User: The target is a type II toxin-antitoxin system HicA family toxin from Bacteroidaceae.

Target sequence: MILIFVSLRRGSSVLHNFFVKLLKRKEAGVKYNELERLLKKAGCKLVDDGGRHPTWFSPKTGKHFQTSHHKSEEVKPGTLKSIKRDAGID

Starting nanobody, numbered sequentially along the chain: QVQLQESGGGLVQAGGSLRLSCAASGTFIRVKDMGWYRQAPGKEREFVATILPNGETFYADSVKGRFTISRDNAKNTVYLQMNSLKPEDTAVYYCAVLARSLYDPDTIEDYWGQGTQVTVSS

Predicted starting complex, target first:
Amino acid sequence: MILIFVSLRRGSSVLHNFFVKLLKRKEAGVKYNELERLLKKAGCKLVDDGGRHPTWFSPKTGKHFQTSHHKSEEVKPGTLKSIKRDAGID
Amino acid sequence: QVQLQESGGGLVQAGGSLRLSCAASGTFIRVKDMGWYRQAPGKEREFVATILPNGETFYADSVKGRFTISRDNAKNTVYLQMNSLKPEDTAVYYCAVLARSLYDPDTIEDYWGQGTQVTVSS
């Protein structure tokens, strides 16, 4: 649903306001399963799921980063910001 | 502080090969991911290849099977062997030492070389 609104970008102020609202929500209250969906949509690949932490790779940035096997836990805001940067998500 | 110097660029015919080298100076290079990026005129810089300290490698889909990244930790040098070159590989190639980010927005930076031109003629 969220990606449908993003893909329909037509310069409408309604879509802009909705997009800004989504960005604010993504700064807090994001769970690891939700983050993983964002990572997949951004083109990131899960490259190791057997270790202590799942490891991902972003072909946009060429960087690796770790997430959590605890899929329902909230991602701390600073961790979310760091992962978004390494993943190439603005 | 990290300094990076690329070499090995040049003009080559399509189907040919080139080997890029990047000598790095700094005290922490062995524990960092190293990589190659490229930028063609009018385009954004794009990922080409990366190599981890443990030797594991990753490639952009566009170069997989044609390019090989390797490193020599004793020399703090990373290499990019480019085979079966195509005109679309024409770009400035940048060496990079990549920051490892777990939760550290302000203290670790990527380091970039000056770039070396690769031109593939048809």

All structures and binding effects here come from computational prediction, not laboratory measurement.

Does Leu98Val + Leu102Phe weaken binding?

Expert: Yes, it is predicted to. These CDR3 mutations shorten one hydrophobic side chain and make another aromatic. Neither the starting design nor the variant docks convincingly, so no contacts explain the drop. The starting design remains the parent.

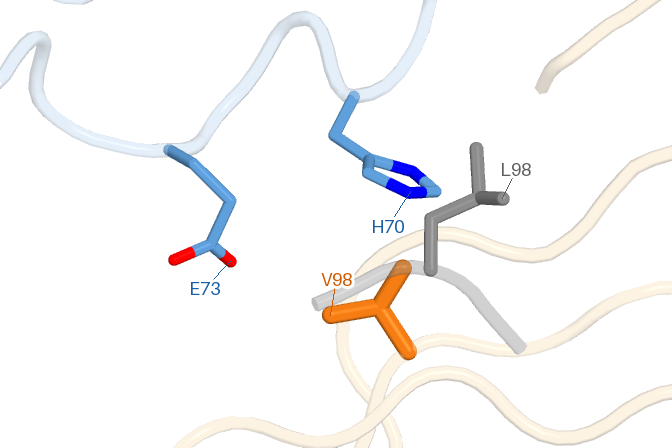
Leu98Val near target His70 and Glu73, with the old side chain gray, the new one orange and target residues blue. The close-ups each come from a single predicted structure, whose polar contacts are dashed; some don't hold up in repeat predictions, and the text doesn't count them.

User: Should Leu52Tyr + Ser101Gln go into the affinity-maturation round?

Expert: No, it is predicted to undermine binding. Both side chains grow, one in CDR2 and one in CDR3, but with the binder's placement still uncertain, the cause is unclear.

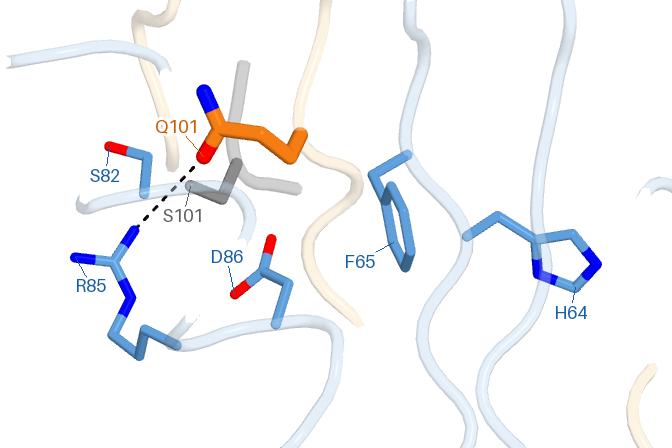
Ser101Gln with target His64, Phe65, Ser82, Arg85 and Asp86.

User: With Thr50Tyr + Tyr103Ser, would the complex be more or less stable?

Expert: About equally stable, in the model. CDR2 gains an aromatic ring and CDR3 loses one, yet no reliable binding mode emerges. The parent stays.

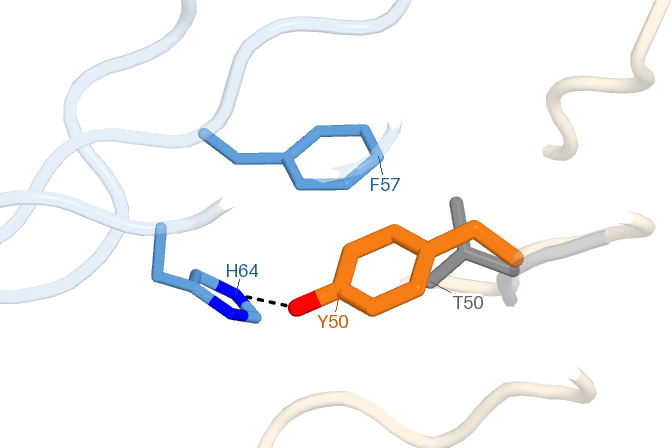
Thr50Tyr with target Phe57 and His64.

User: Does Leu98Ser + Tyr103Asp reduce affinity?

Expert: Yes, predicted affinity decreases. CDR3 trades large side chains that could bury surface for small polar ones, one of them charged. There is no dependable interface to inspect, and the pair is dropped.

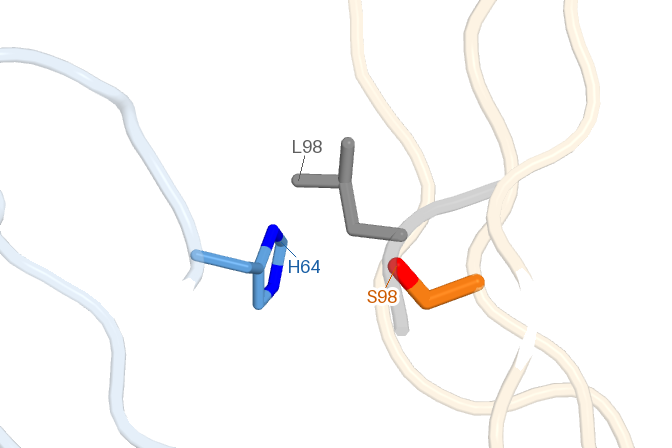
Leu98Ser near target His64.

User: Say we engineer in Ala99Gly + Tyr103Val. Gain, loss or no real change?

Expert: A predicted loss. Glycine loosens the CDR3 backbone and valine replaces a ring with a short branched group. The docking remains unresolved, so neither can be tied to a contact.

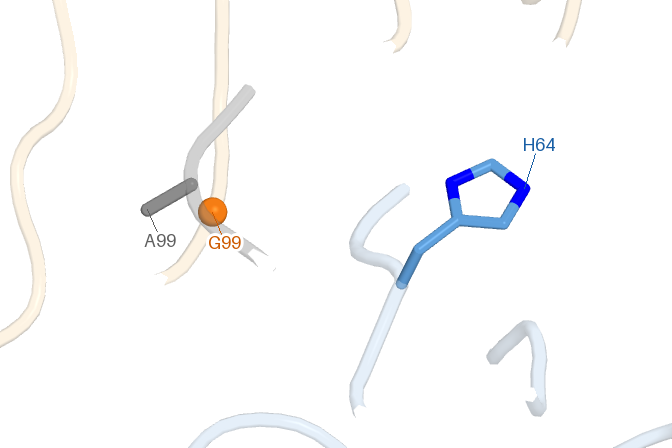
Ala99Gly near target His64.

User: In short, what is the expected effect of Glu56Ile?

Expert: It is expected to enhance binding, and it becomes the parent. The binder now takes a defined position, although Ile56 in CDR2 makes no consistent contact with the target. The benefit is presumably indirect, perhaps from removing a negative charge or changing the loop's preferred shape.

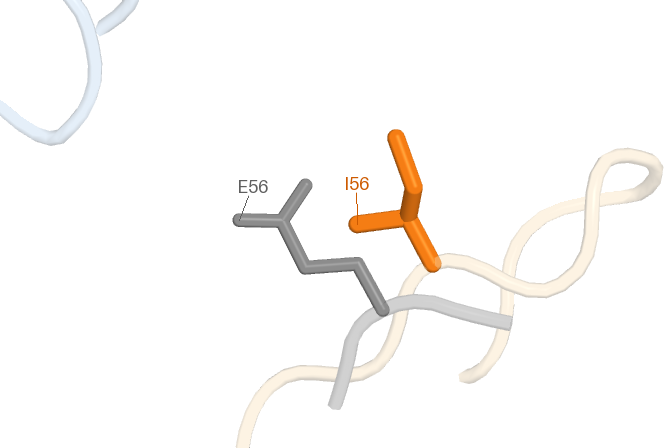
Glu56Ile, with no target residue close enough to draw.

User: Does Phe58Tyr + Tyr103Val + Asp104Asn weaken binding?

Expert: Yes, the predicted loss is large. In the parent, Phe58 of CDR2 rests against target Val47, Phe57 and His64. In CDR3, Tyr103 grazes target Ser82 and Asp104 has no regular partner. The variant loses its defined placement, and no single mutation can be blamed.

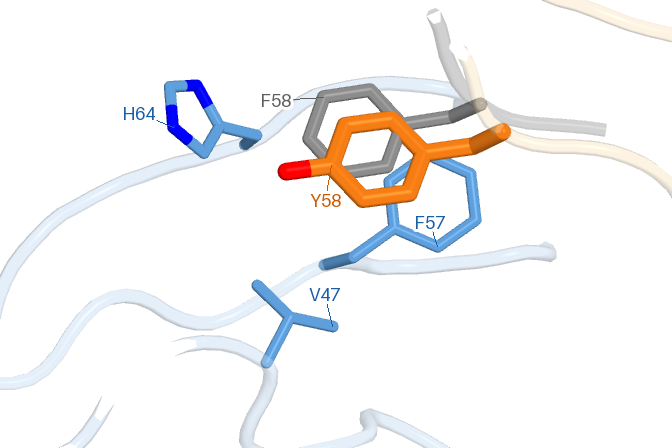
Phe58Tyr with target Val47, Phe57 and His64.

User: Should Leu102Ser + Pro105Gln + Asp110Tyr go into affinity maturation?

Expert: No, modelled binding suffers, and the binder docks differently. All three lie in CDR3. Position 102 loses a light touch on target Ser82, while Gln105 brushes target Gly51. Asp110 gives up its salt bridge to target Lys63, and Tyr110 leans on target His64 instead. Losing that charge pair may matter, though it is not tested alone.

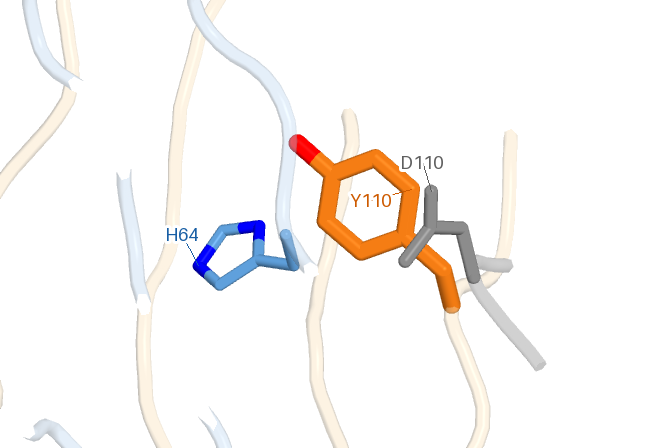
Asp110Tyr with target His64, the old binder overlaid on the new pose.

User: Would Asp33Gln make the complex more or less stable?

Expert: Much less stable, by prediction. Asp33 in CDR1 hydrogen bonds to target His64, and with the longer, neutral glutamine the binder no longer settles anywhere convincingly. This parent may rely on the short carboxylate to hold its orientation.

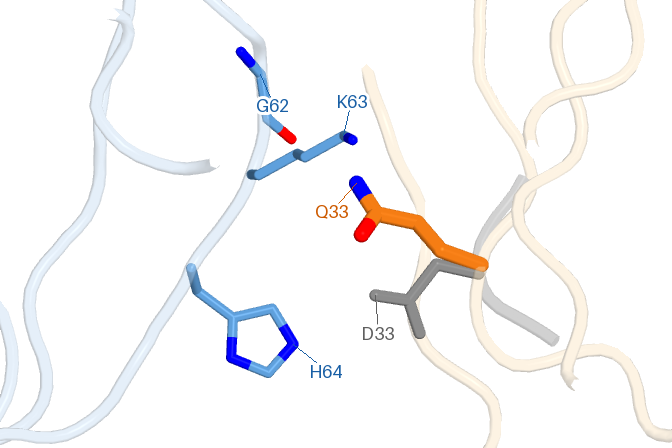
Asp33Gln with target Gly62, Lys63 and His64, overlaid on the parent's pose.

User: Does Phe58Leu reduce affinity?

Expert: Yes, computed affinity falls sharply. Phe58 covers target Val47, Phe57 and His64, whereas the leucine variant has no trustworthy docking. Leucine is also hydrophobic, which suggests that this patch, with its own rings, needs the breadth and flatness of an aromatic partner.

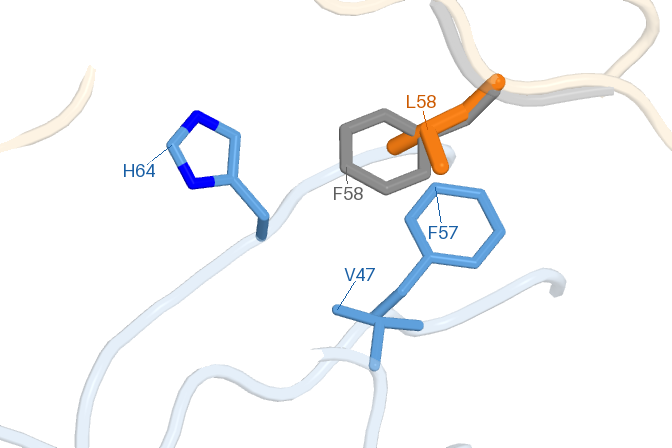
Phe58Leu with target Val47, Phe57 and His64, overlaid on the parent's pose.

User: Say we introduce Tyr103His. Gain, loss or no real change?

Expert: A modelled loss. The faint contact of Tyr103 with target Ser82 disappears, as does a backbone hydrogen bond from binder Ala99 to target Lys63. Histidine may shift how CDR3 sits, so the parent is kept.

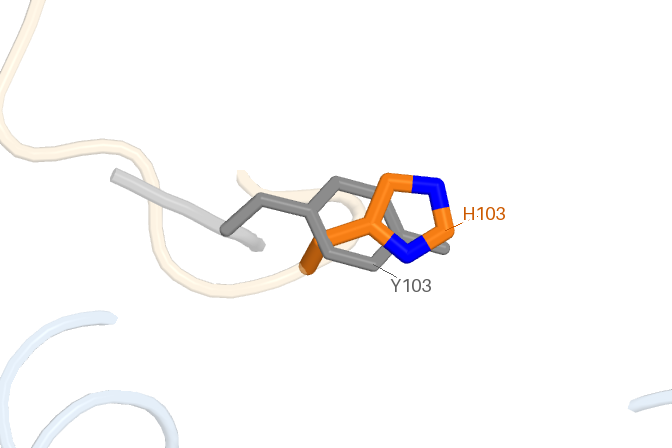
Tyr103His, with no target residue close enough to draw.

User: What is the expected effect of Leu52Ile + Phe58Tyr + Tyr103Val?

Expert: It is expected to improve binding, and all three carry forward. Ile52 lies against target His64 as leucine did, and Tyr58 keeps a ring on target Val47, Phe57 and His64. Val103 has no lasting contact, but its neighbor Leu102 now packs against target Ile83. Two of these mutations fared badly alongside Asp104Asn, so the combination appears to matter.

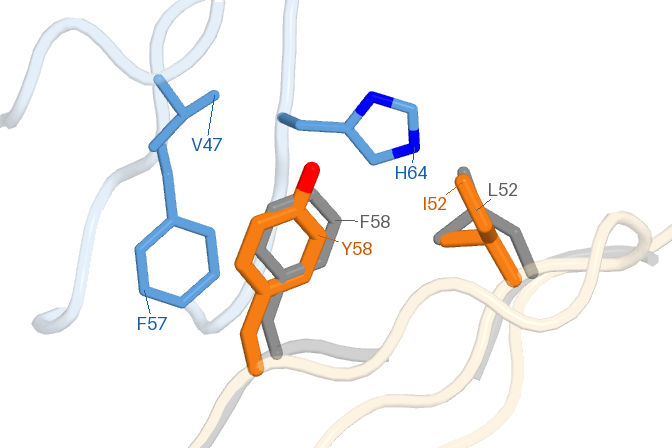
Phe58Tyr and Leu52Ile with target Val47, Phe57 and His64.

User: Does Phe28Gly + Asp104Asn weaken binding?

Expert: Yes, severely in the prediction, and the docking becomes uncertain. Neither Phe28 in CDR1 nor Asp104 reliably touches the target in the parent, so direct contacts do not explain it. Replacing a large ring with glycine could unsettle CDR1, but Asp104Asn may also contribute.

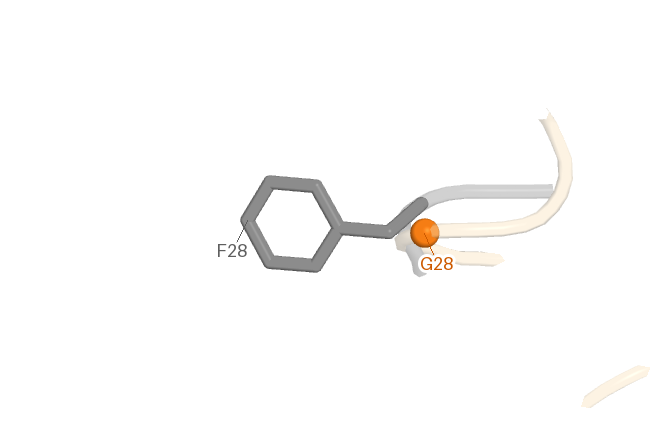
Phe28Gly overlaid on the parent's pose, with no target residue close enough to draw.

User: Should Ile29Val + Ala99Gly go into affinity maturation?

Expert: No, it is predicted to undermine binding badly. Ile29 in CDR1 has no stable target contact, while the backbone of Ala99 hydrogen bonds to target Lys63. The variant has no clear binding mode. Each mutation removes just one carbon, so the loops may be sensitive to small changes in packing or flexibility.

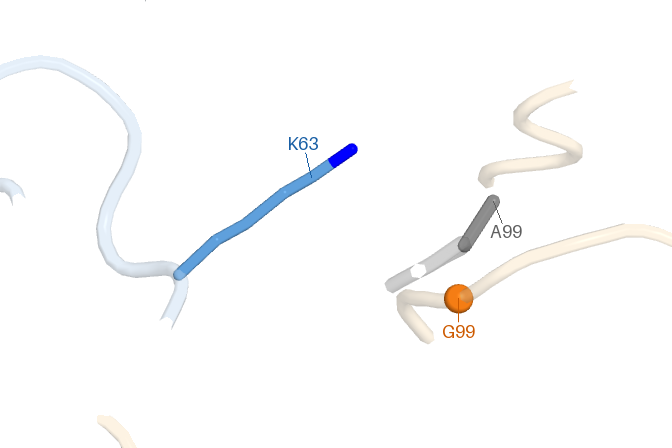
Ala99Gly with target Lys63, overlaid on the parent's pose.

User: With Asp104Asn + Pro105Gly, would the complex be more or less stable?

Expert: More stable, in the model, making this the new parent. Neither position holds a target contact before or after, but the interface shifts. Binder Ser101 gains a backbone-to-backbone hydrogen bond with target Gln66 and also bonds to the side chain and backbone of target Ser82. Meanwhile, target His64 loses its hydrogen bonds with binder Asp33 and Arg100 and its packing with Ile52.

Replacing rigid proline with glycine may let CDR3 reach this arrangement, though the two mutations are not separated. The Asp33 bond is evidently dispensable here.

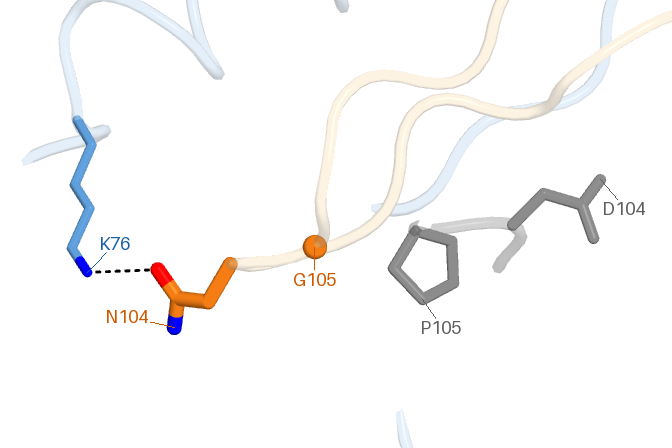
Asp104Asn and Pro105Gly near target Lys76, the old binder overlaid on the new pose.

User: Does Ala99Gly alone reduce affinity?

Expert: Yes, predicted affinity decreases. The backbone bond to target Lys63 survives, and binder Asp33 even regains its bond to target His64, so the contacts do not account for the loss. Glycine may make this stretch of CDR3 costlier to hold in place. Ala99 stays.

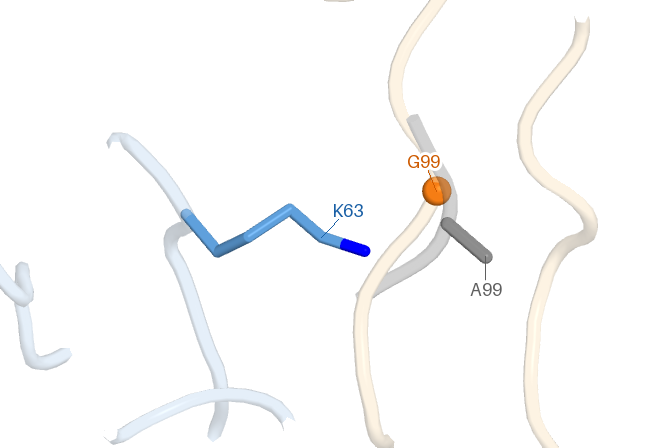
Ala99Gly with target Lys63.

User: Say we add Val31Ser + Thr107Pro. Gain, loss or no real change?

Expert: A predicted gain, and both join the parent. Position 31 in CDR1 has no persistent contact either way. Thr107 had none, whereas Pro107 lightly touches target Ser82 and Arg85 on a helix. Proline may steady CDR3, and serine may suit an exposed site, but their shares are unknown.

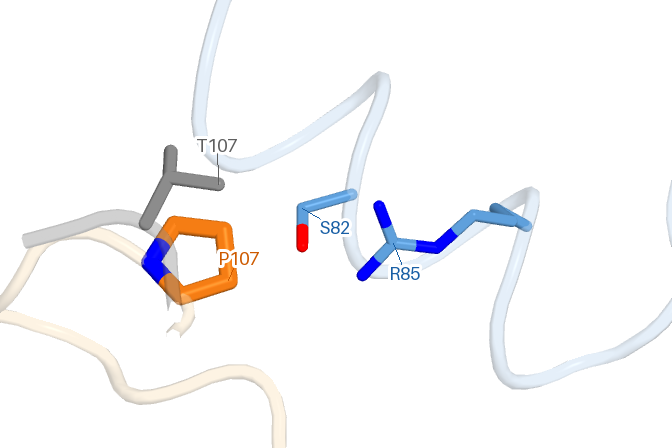
Thr107Pro with target Ser82 and Arg85.

User: What is the expected effect of Arg30Ser + Lys32Arg + Ala99Gly?

Expert: It is expected to have no real effect, so the parent stands. The two CDR1 positions stay out of regular contact. Gly99 loses the backbone bond to target Lys63 and only skims Lys63 and His64. Binder Ser101 gains a hydrogen bond to the backbone of target Ile83, while Val103 stops packing against target Gln66. These changes may roughly cancel.

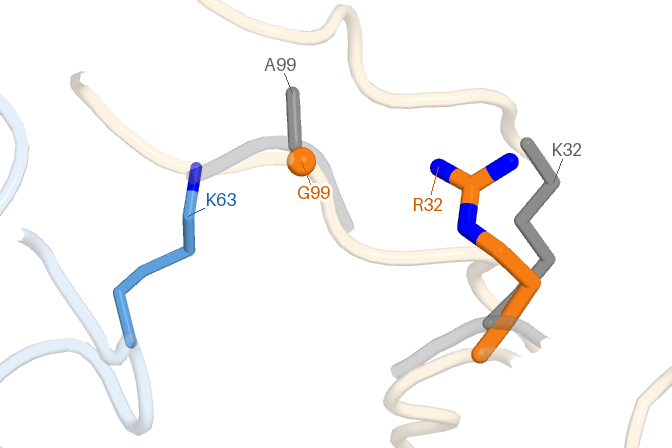
Ala99Gly and Lys32Arg with target Lys63.

User: Which design is best overall?

Expert: The one carrying Val31Ser + Leu52Ile + Glu56Ile + Phe58Tyr + Tyr103Val + Asp104Asn + Pro105Gly + Thr107Pro. It is predicted to bind far better than the start, with a confidently modelled interface.

Final sequence: QVQLQESGGGLVQAGGSLRLSCAASGTFIRSKDMGWYRQAPGKEREFVATIIPNGITYYADSVKGRFTISRDNAKNTVYLQMNSLKPEDTAVYYCAVLARSLVNGDPIEDYWGQGTQVTVSS

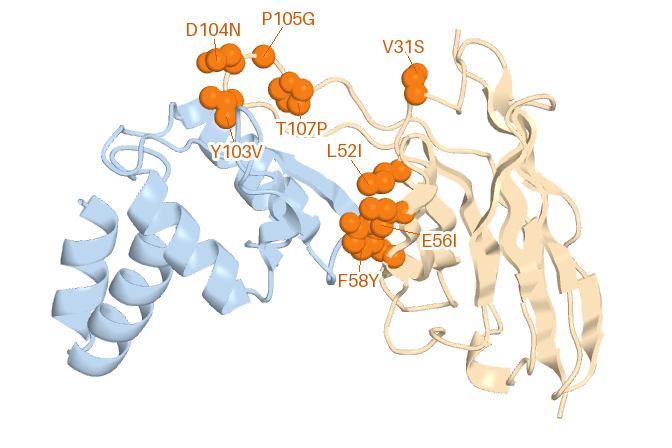
The whole final complex, target pale blue and binder pale orange, with side chains that differ from the start as orange spheres.

User: What does this target want from a binder?

Expert: The predictions favor covering the target strand from Gly62 to Gln66 and the surfaces beside it. Binder position 58 suits an aromatic ring: Tyr58 packs against target Phe57 and His64 and hydrogen bonds to His64. Framework Tyr37 and Phe47 add aromatic packing around target Thr61, while the hydroxyls of binder Tyr37 and Thr50 can supply the bonds to the backbone of target Thr61 and Gly62.

In CDR3, the predictions favor hydrophobic Leu98, the backbone of Ala99 and acidic Asp110 around target Lys63, with binder Arg100 lying against target His64. Small, polar Ser101 links the target strand to the helix through hydrogen bonds with Gln66, Ser82 and Asp86. Binder Leu102 packs against target Gln66, and compact Val103 against target His53 and Gln66 through Ser68. Many of these residues are never varied alone, so their roles are inferred from the modelled contacts.

Away from the main contacts, the predictions favor isoleucine at binder position 56 and, in combination with their partner mutations, glycine at 105 and proline at 107, possibly through loop shape. They argue against leucine at 58, glycine at 99 on its own and histidine at 103. They also suggest caution in changing Asp33 or, less certainly, in removing Phe28 or the charge at 110.